Biochemist: This site offers greasy side chains on a helix and nearby strands, next to a loop with polar backbone groups. How does one small protein satisfy both kinds of chemistry? The target is the type VII secretion system protein EssD-like domain-containing protein from Lactobacillales, or possibly one domain of it.

The target sequence: MIIIKGELKMFDFKQEITRSIGNANLNYQIDNVKLTDYQKYINVIQTGNIGNLKVKNQESSKIIKLQDISIGGTKSNVKKKIRNEIICIKETDDSCHLIARCLGGTNQQVNLFAGTRTLNRAIMNHVEKVVKNFIKASSTSVFYRVELVHEVQSQRVKKIEIIIVPLNSNVIPVKVEIFNV

The starting minibinder, 63 residues long: MSEEERRLNEALRQYAESIARVVLAHGSAEDREELARMFRDLLRQVDDEEVKAHIRELIRRLQ

Modelled complex:
């Protein structure tokens, strides 16, 4: 989709993600990104932390380009390592990607966390699909950042925060919060 | 210049452009002034001349 420039109402990440999820009772929230949040993400770019994960407060950022879309990765044994390094409170947890493989993420353990099936399959996968489809339709690159917020004094993820900023675009950026329940 | 450094400079330039476009399309005059102030601060931190020139152009567009 080449978005007709000047037709800002033609694409809205909040609307598209909400429609894709389809269930208003799930534990997520989507807000427009505030100007003060932009300053935070300038710092991430300037320090060169794009694509890097920090062990204690895992986060990852990537400029996702059209050429990154649909890159299939070879399966790896990363699920086994994740179970050894992350407290999986629930047997049914998924090995969730911070940045999805379809968006150019890796299967390395630094790009994975233990999340509920609801978080992964009912919410996060839809966010990823909407971003993927936007990039494919518009050829517009997206600054995409995922931050894990952990429970106090725990390796268990409490929620994730996803920032979606279309580049060279006037489409409104959004922040998606998804609770790991 | 290293490939990584070139990549980071391009990312910064594209991010600044996008913020400016959103504020120009949806922001108030107050939002435009605040972003211009942020970009002036950013100019003091950036070394790359092409990125600096782009940021200066964005400041002009915000006013």
């Amino acid at each position: 989709m080449i978005i007709i420039k000047g037709e800002l109402k033609m694409f809205d990440f909040k609307q598209e993600i909400t429609r894709s999820i389809g269930n208003a009772n799930l534990n997520y929230q989507i807000d427009n990104v505030k100007l003060t949040d932009y300053q935070k993400y300038i710092n991430v770019i300037q320090t060169g932390n794009i694509g890097n994960l920090k062990v204690k407060n895992q986060e990852s950022s990537k400029i996702i380009k059209l050429q990154d879309i649909s890159i299939g990765g070879t399966k790896s044994n990363v699920k086994k390592k994740i179970r050894n390094e992350i407290i999986c409170i629930k047997e049914t947890d998924d090995s969730c990607h911070l940045i999805a493989r379809c968006l150019g993420g890796t299967n390395q353990q630094v790009n994975l966390f233990a999340g509920t099936r609801t978080l992964n399959r009912a919410i996060m996968n839809h966010v990823e699909k909407v971003v993927k489809n936007f990039i494919k339709a518009s050829s517009t690159s997206v600054f995409y950042r995922v931050e894990l917020v952990h429970e106090v004094q725990s390796q268990r993820v409490k929620k994730i925060e996803i920032i979606i900023v279309p580049l060279n675009s006037n489409v409104i950026p959004v922040k998606v919060e998804i609770f790991n329940v | 210049m290293s490939e990584e450094e070139r990549r980071l400079n391009e990312a910064l330039r594209q991010y600044a452009e996008s913020i400016a476009r959103v504020v120009l399309a949806h922001g108030s005059a107050e939002d435009r002034e605040e972003l211009a102030r942020m970009f002036r601060d950013l100019l003091r931190q950036v070394d790359d001349e092409e990125v600096k020139a782009h940021i200066r152009e964005l400041i002009r567009r915000l006013q």

Structural biologist: It approaches with two helices, the first lying across both parts of the site. None of these binders has been made or tested, so every structure and binding effect is a prediction.

Biochemist: Binder V22, in the first helix, rests against target N170 and P173. If we swap in V22->F, does the binder hold on any differently?

Structural biologist: Yes, it is predicted to lose hold. The variant has no reliable bound position, so I can only suspect that the ring crowds the loop. We keep valine.

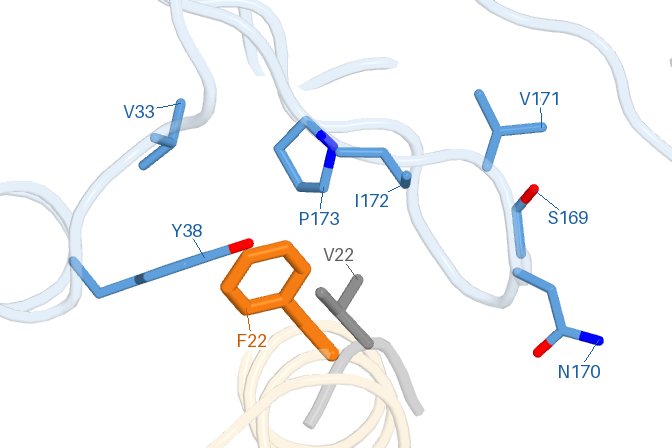
V22->F near target N170, I172 and P173, with the old side chain gray, the new one orange and target residues blue. These views use one predicted model apiece and draw its polar contacts as dashes; the discussion ignores those that don't recur across predictions.

Biochemist: Next door, binder R21 lies along target N168, S169 and N170, hydrogen bonding to the N168 backbone. If we make R21->K, do we lose affinity?

Structural biologist: Yes, predicted affinity falls, and arginine stays. Lysine preserves the charge, but the complex is too uncertain to show what goes missing.

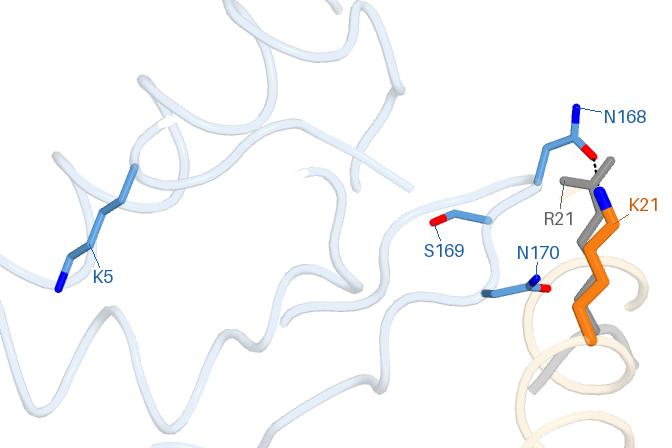
R21->K beside target N168, S169 and N170.

Biochemist: Earlier in that helix, binder L12 touches target I45. Does L12->W strengthen binding?

Structural biologist: No, modelled binding gets weaker, so leucine remains. Tryptophan may be too bulky against the target helix, though there is no trustworthy placement to confirm it.

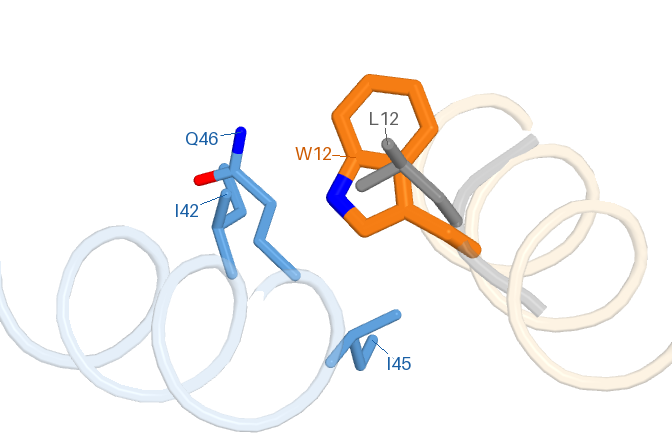
L12->W laid onto the earlier design's pose, near target I42, I45 and Q46.

Biochemist: Its neighbor A11 contacts target I63. Does A11->I enhance binding?

Structural biologist: Yes, predicted binding is greatly enhanced, and this becomes the working design. Isoleucine reaches target I45 and I50 as well as I63, probably filling hydrophobic space that a methyl group leaves empty. Binder Q14 also gains a backbone-to-backbone hydrogen bond with target N168, and binder S18 a bond to the target's S169 backbone.

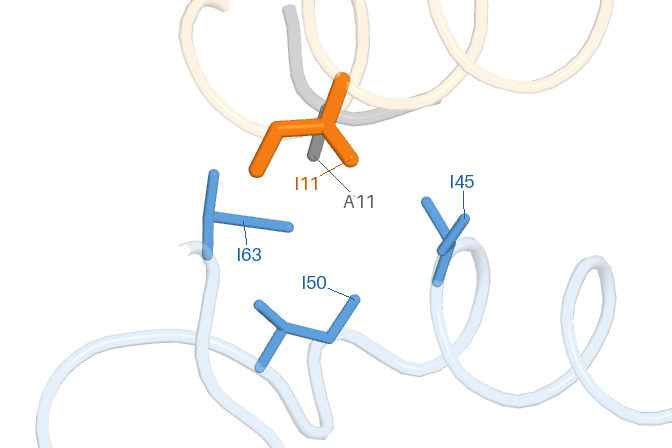
A11->I among target I45, I50 and I63.

Biochemist: Binder L8, near the start of the first helix, sits against target G48. Suppose we introduce L8->R. What happens to binding?

Structural biologist: It is expected to stay put, so we retain leucine. Arginine still meets G48, perhaps through its aliphatic stem. Binder Q45 loses its hydrogen bond to target Q46 at no apparent cost.

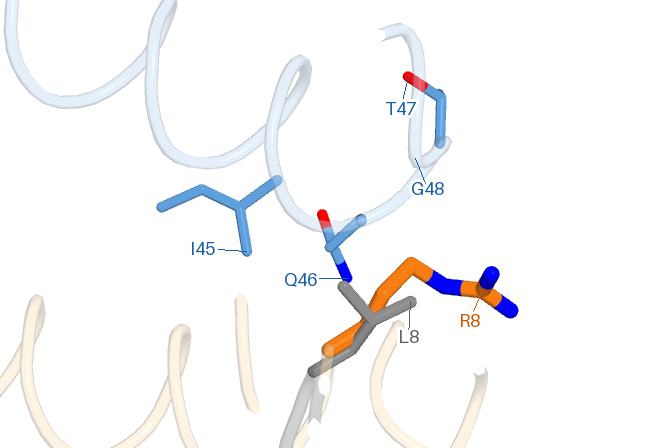
L8->R near target I45, Q46 and G48.

Biochemist: Binder A16, midway along that helix, has no lasting contact with the target. Does A16->L lose or gain affinity relative to the working design?

Structural biologist: It gains predicted affinity and joins I11 in the working design. Leucine reaches target I42, plausibly extending the nonpolar face. That comes despite binder D31 losing contact with target L35, and binder Q45 its bond to target Q46.

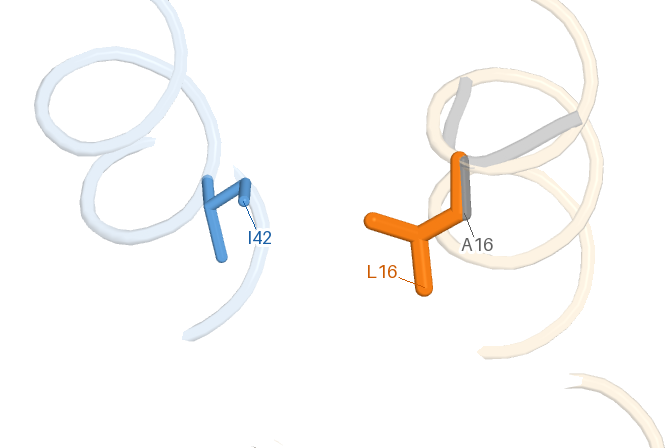
A16->L beside target I42.

Biochemist: The adjacent binder Y15 nestles among target Y38, Y41, I42, I45, V165 and L167, and hydrogen bonds to the Y38 backbone. With Y15->F, does the binder hold on differently?

Structural biologist: Yes, it is predicted to hold on far better, and we carry F15 forward. The hydrogen bond goes, but the ring keeps all those neighbors and adds target F143. Burying a hydroxyl means stripping away its water, and in so greasy a pocket the bond probably fails to repay that cost.

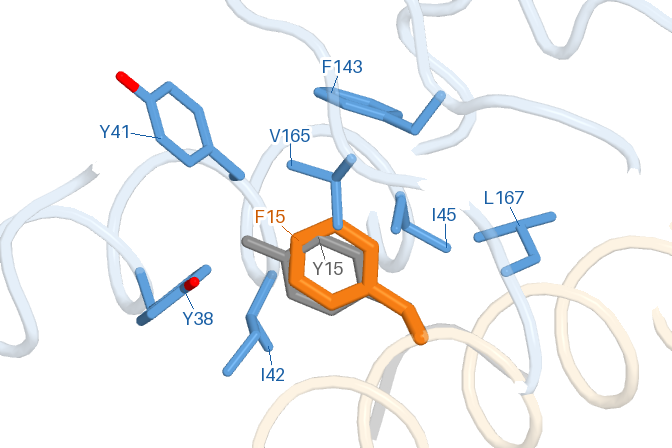
Y15->F among target Y38, Y41, I42, I45, F143, V165 and L167.

Biochemist: V46, in a binder loop, only grazes target Q46. Does V46->E cost us affinity?

Structural biologist: No, computed affinity is kept. Glutamate makes equally little contact, suggesting that this position is peripheral. The working design is unchanged.

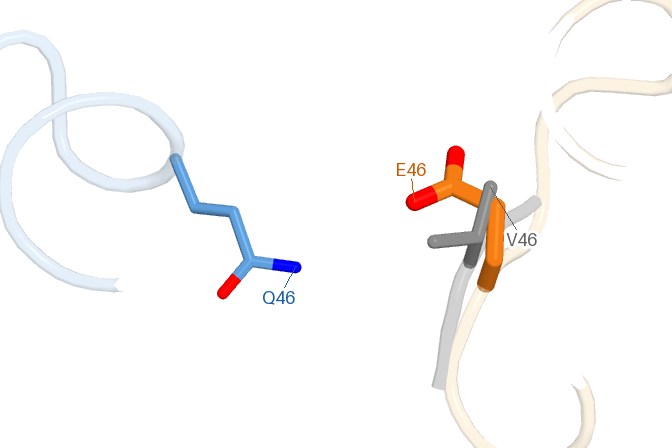
V46->E near target Q46.

Biochemist: Back in the first helix, binder I19 leans on target Y38. Does I19->R strengthen the hold?

Structural biologist: No, predicted binding weakens, and isoleucine stays. Arginine touches target L35 as well as Y38, while contacts elsewhere come and go, with binder R21 losing a hydrogen bond to target N168. A charged group likely sits poorly against this nonpolar patch.

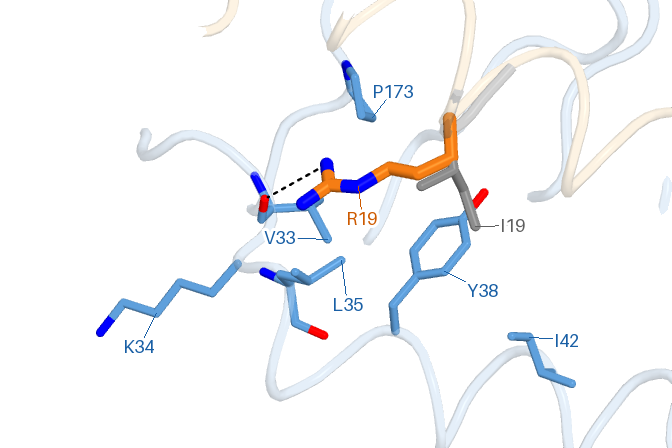
I19->R near target L35, Y38 and I42.

Biochemist: In the second helix, binder L42 meets target I42. What happens to binding with L42->A?

Structural biologist: It decreases in the prediction, so we keep leucine. Alanine makes no persistent target contact, presumably because it is too short to cover that isoleucine. Binder R21 again loses a bond to target N168.

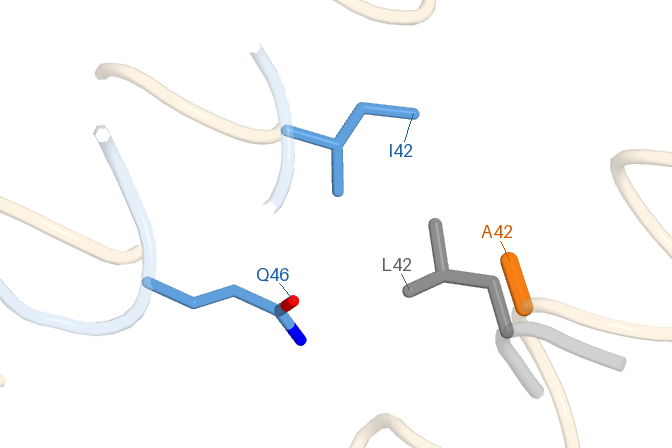
L42->A near target I42 and Q46.

Biochemist: In the working design, I11 now contacts target I45 and I63. Does I11->Q gain or lose affinity?

Structural biologist: It loses predicted affinity and is set aside. Glutamine keeps I63 but gives up I45. Together with the earlier step from alanine, this suggests that the position needs nonpolar bulk, which a polar amide cannot replace.

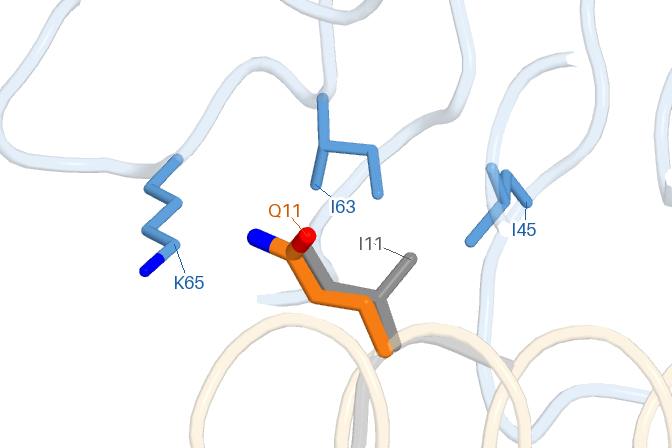
I11->Q near target I45, I63 and K65.

Biochemist: Binder S18, in the first helix, hydrogen bonds to the backbone of target P166, N168 and S169. If we swap in S18->L, does the hold change?

Structural biologist: Yes, the modelled hold is far weaker, so serine remains. Leucine touches target V165, P166 and P173, but its side chain cannot hydrogen bond. Binder Q14 and R21 also lose their bonds to the target's N168 backbone. A small hydroxyl group seems to seat this loop against the binder.

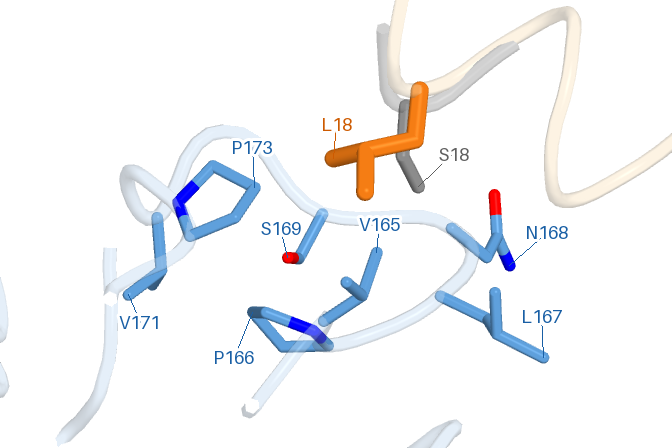
S18->L beside target V165, P166, N168, S169 and P173.

Biochemist: Binder E34, in the second helix, lies against target L35. If we reverse the charge with E34->K, do we lose affinity?

Structural biologist: No, affinity is predicted to hold. Lysine makes the same contact, so the sign of the charge probably matters little here. We stay with glutamate.

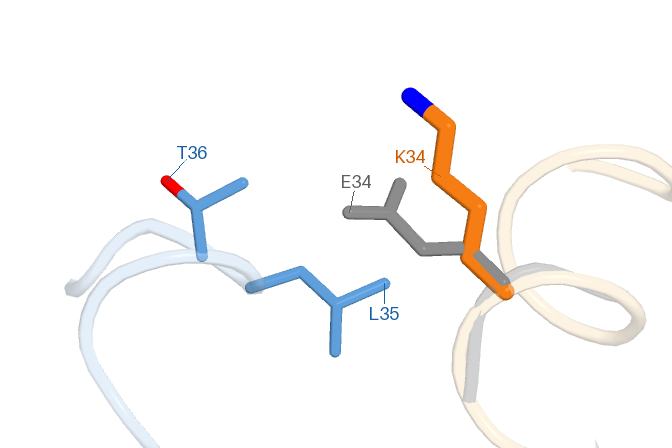
E34->K near target L35 and T36.

Biochemist: Binder L8 still rests on target G48. Does L8->I enhance binding?

Structural biologist: No, computed binding is essentially unaltered, and leucine stays. Isoleucine adds a contact with target I45, but since arginine also does about as well, this looks like a tolerant edge position.

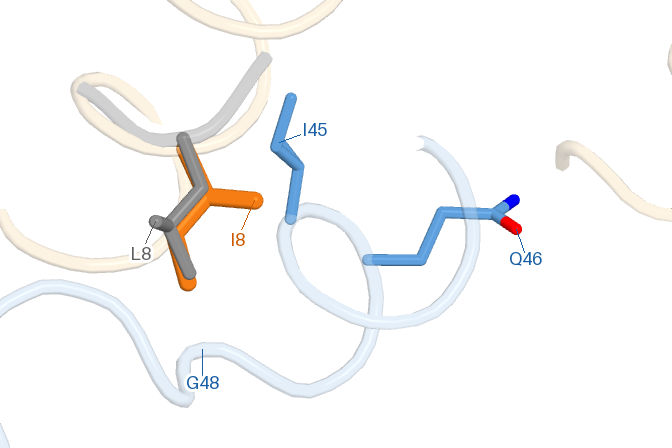
L8->I near target I45, Q46 and G48.

Biochemist: Binder F15 occupies the pocket of target Y38, Y41, I42, I45, F143, V165 and L167. Suppose we introduce F15->I. How does binding respond?

Structural biologist: Predicted binding drops sharply, so we keep phenylalanine. Isoleucine reaches only I45, F143 and L167, and binder Q14 and S18 each lose a bond to the target loop. Hydrophobicity alone appears insufficient: the pocket seems to need the ring's size and shape.

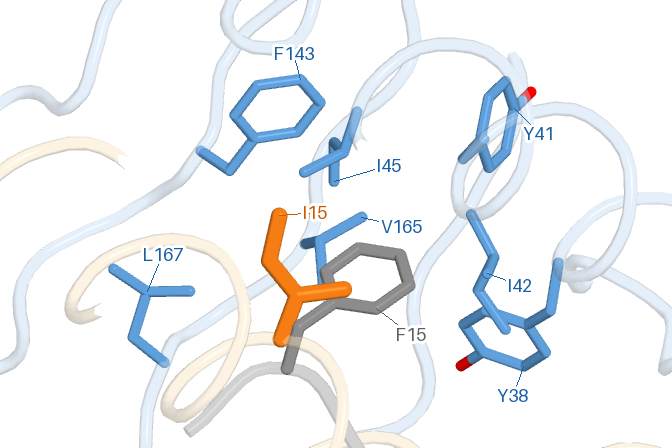
F15->I among target Y38, Y41, I42, I45, F143, V165 and L167.

Biochemist: Binder L16 contacts target I42. Does L16->I lose or gain affinity?

Structural biologist: Neither, by prediction, and leucine is retained. Isoleucine only brushes I42, so that contact does not fully explain leucine's advantage over alanine. Having a larger nonpolar side chain here may be enough.

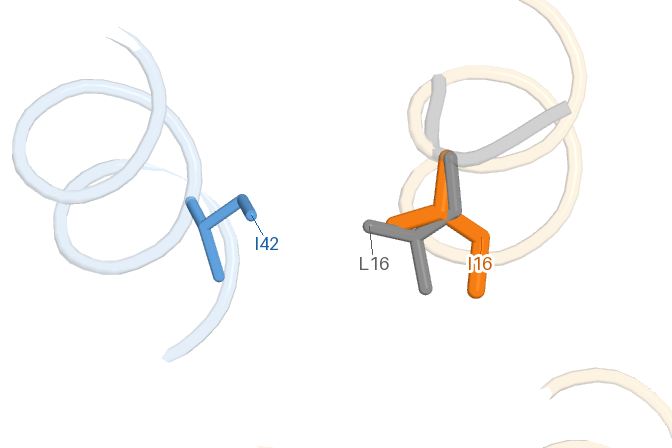
L16->I beside target I42.

Biochemist: Binder R21 still lies along target N168, S169 and N170, now bonding to both the backbone and side chain of N168. With R21->S, does the binder hold on any differently?

Structural biologist: Not really, the predicted hold is about the same, and arginine stays. Serine touches only N170, while binder S18 gains contact with target L167. Arginine's bonds thus look dispensable in this design. The contacts do not explain why lysine fares worse, although that step uses the starting sequence.

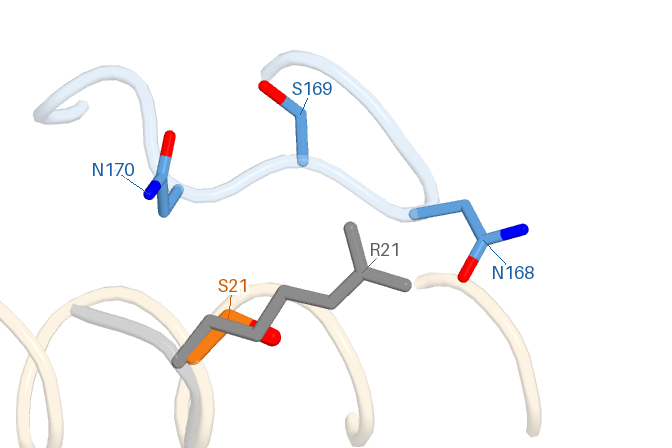
R21->S beside target N168, S169 and N170.

Biochemist: Which design comes out best overall?

Structural biologist: The one carrying A11->I/Y15->F/A16->L. It is predicted to bind far better than the start, with a confidently modelled interface.

Its sequence: MSEEERRLNEILRQFLESIARVVLAHGSAEDREELARMFRDLLRQVDDEEVKAHIRELIRRLQ

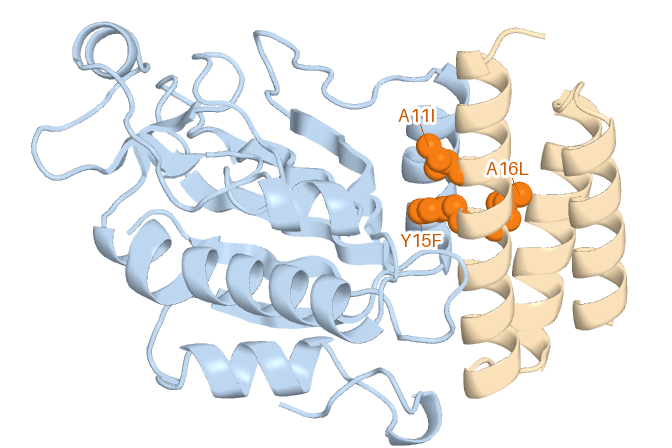
The whole final complex, with the target pale blue, the binder pale orange and the side chains from A11->I/Y15->F/A16->L as orange spheres.

Biochemist: So what does this target want from a binder?

Structural biologist: The predictions favor a hydrophobic core beside a small polar anchor. At binder position 15, they favor phenylalanine, filling the pocket that includes target Y38, F143 and V165. Around it they favor aliphatic bulk: isoleucine at 11 against target I45 and I63, leucine or isoleucine at 16, isoleucine at 19 against target Y38, and leucine at 42 against target I42. The anchor is binder S18, hydrogen bonding to the backbone of the target loop.

Binder positions 8, 34 and 46 tolerate the substitutions tried, and 21 accepts serine in the improved design, though lysine is unfavorable in the starting one. The predictions argue against tryptophan at 12, phenylalanine at 22, polar or charged groups at 11, 15 and 19, and alanine at 42. Above all, they disfavor giving up the ring at 15 or replacing the serine at 18 with a bulky, greasy side chain.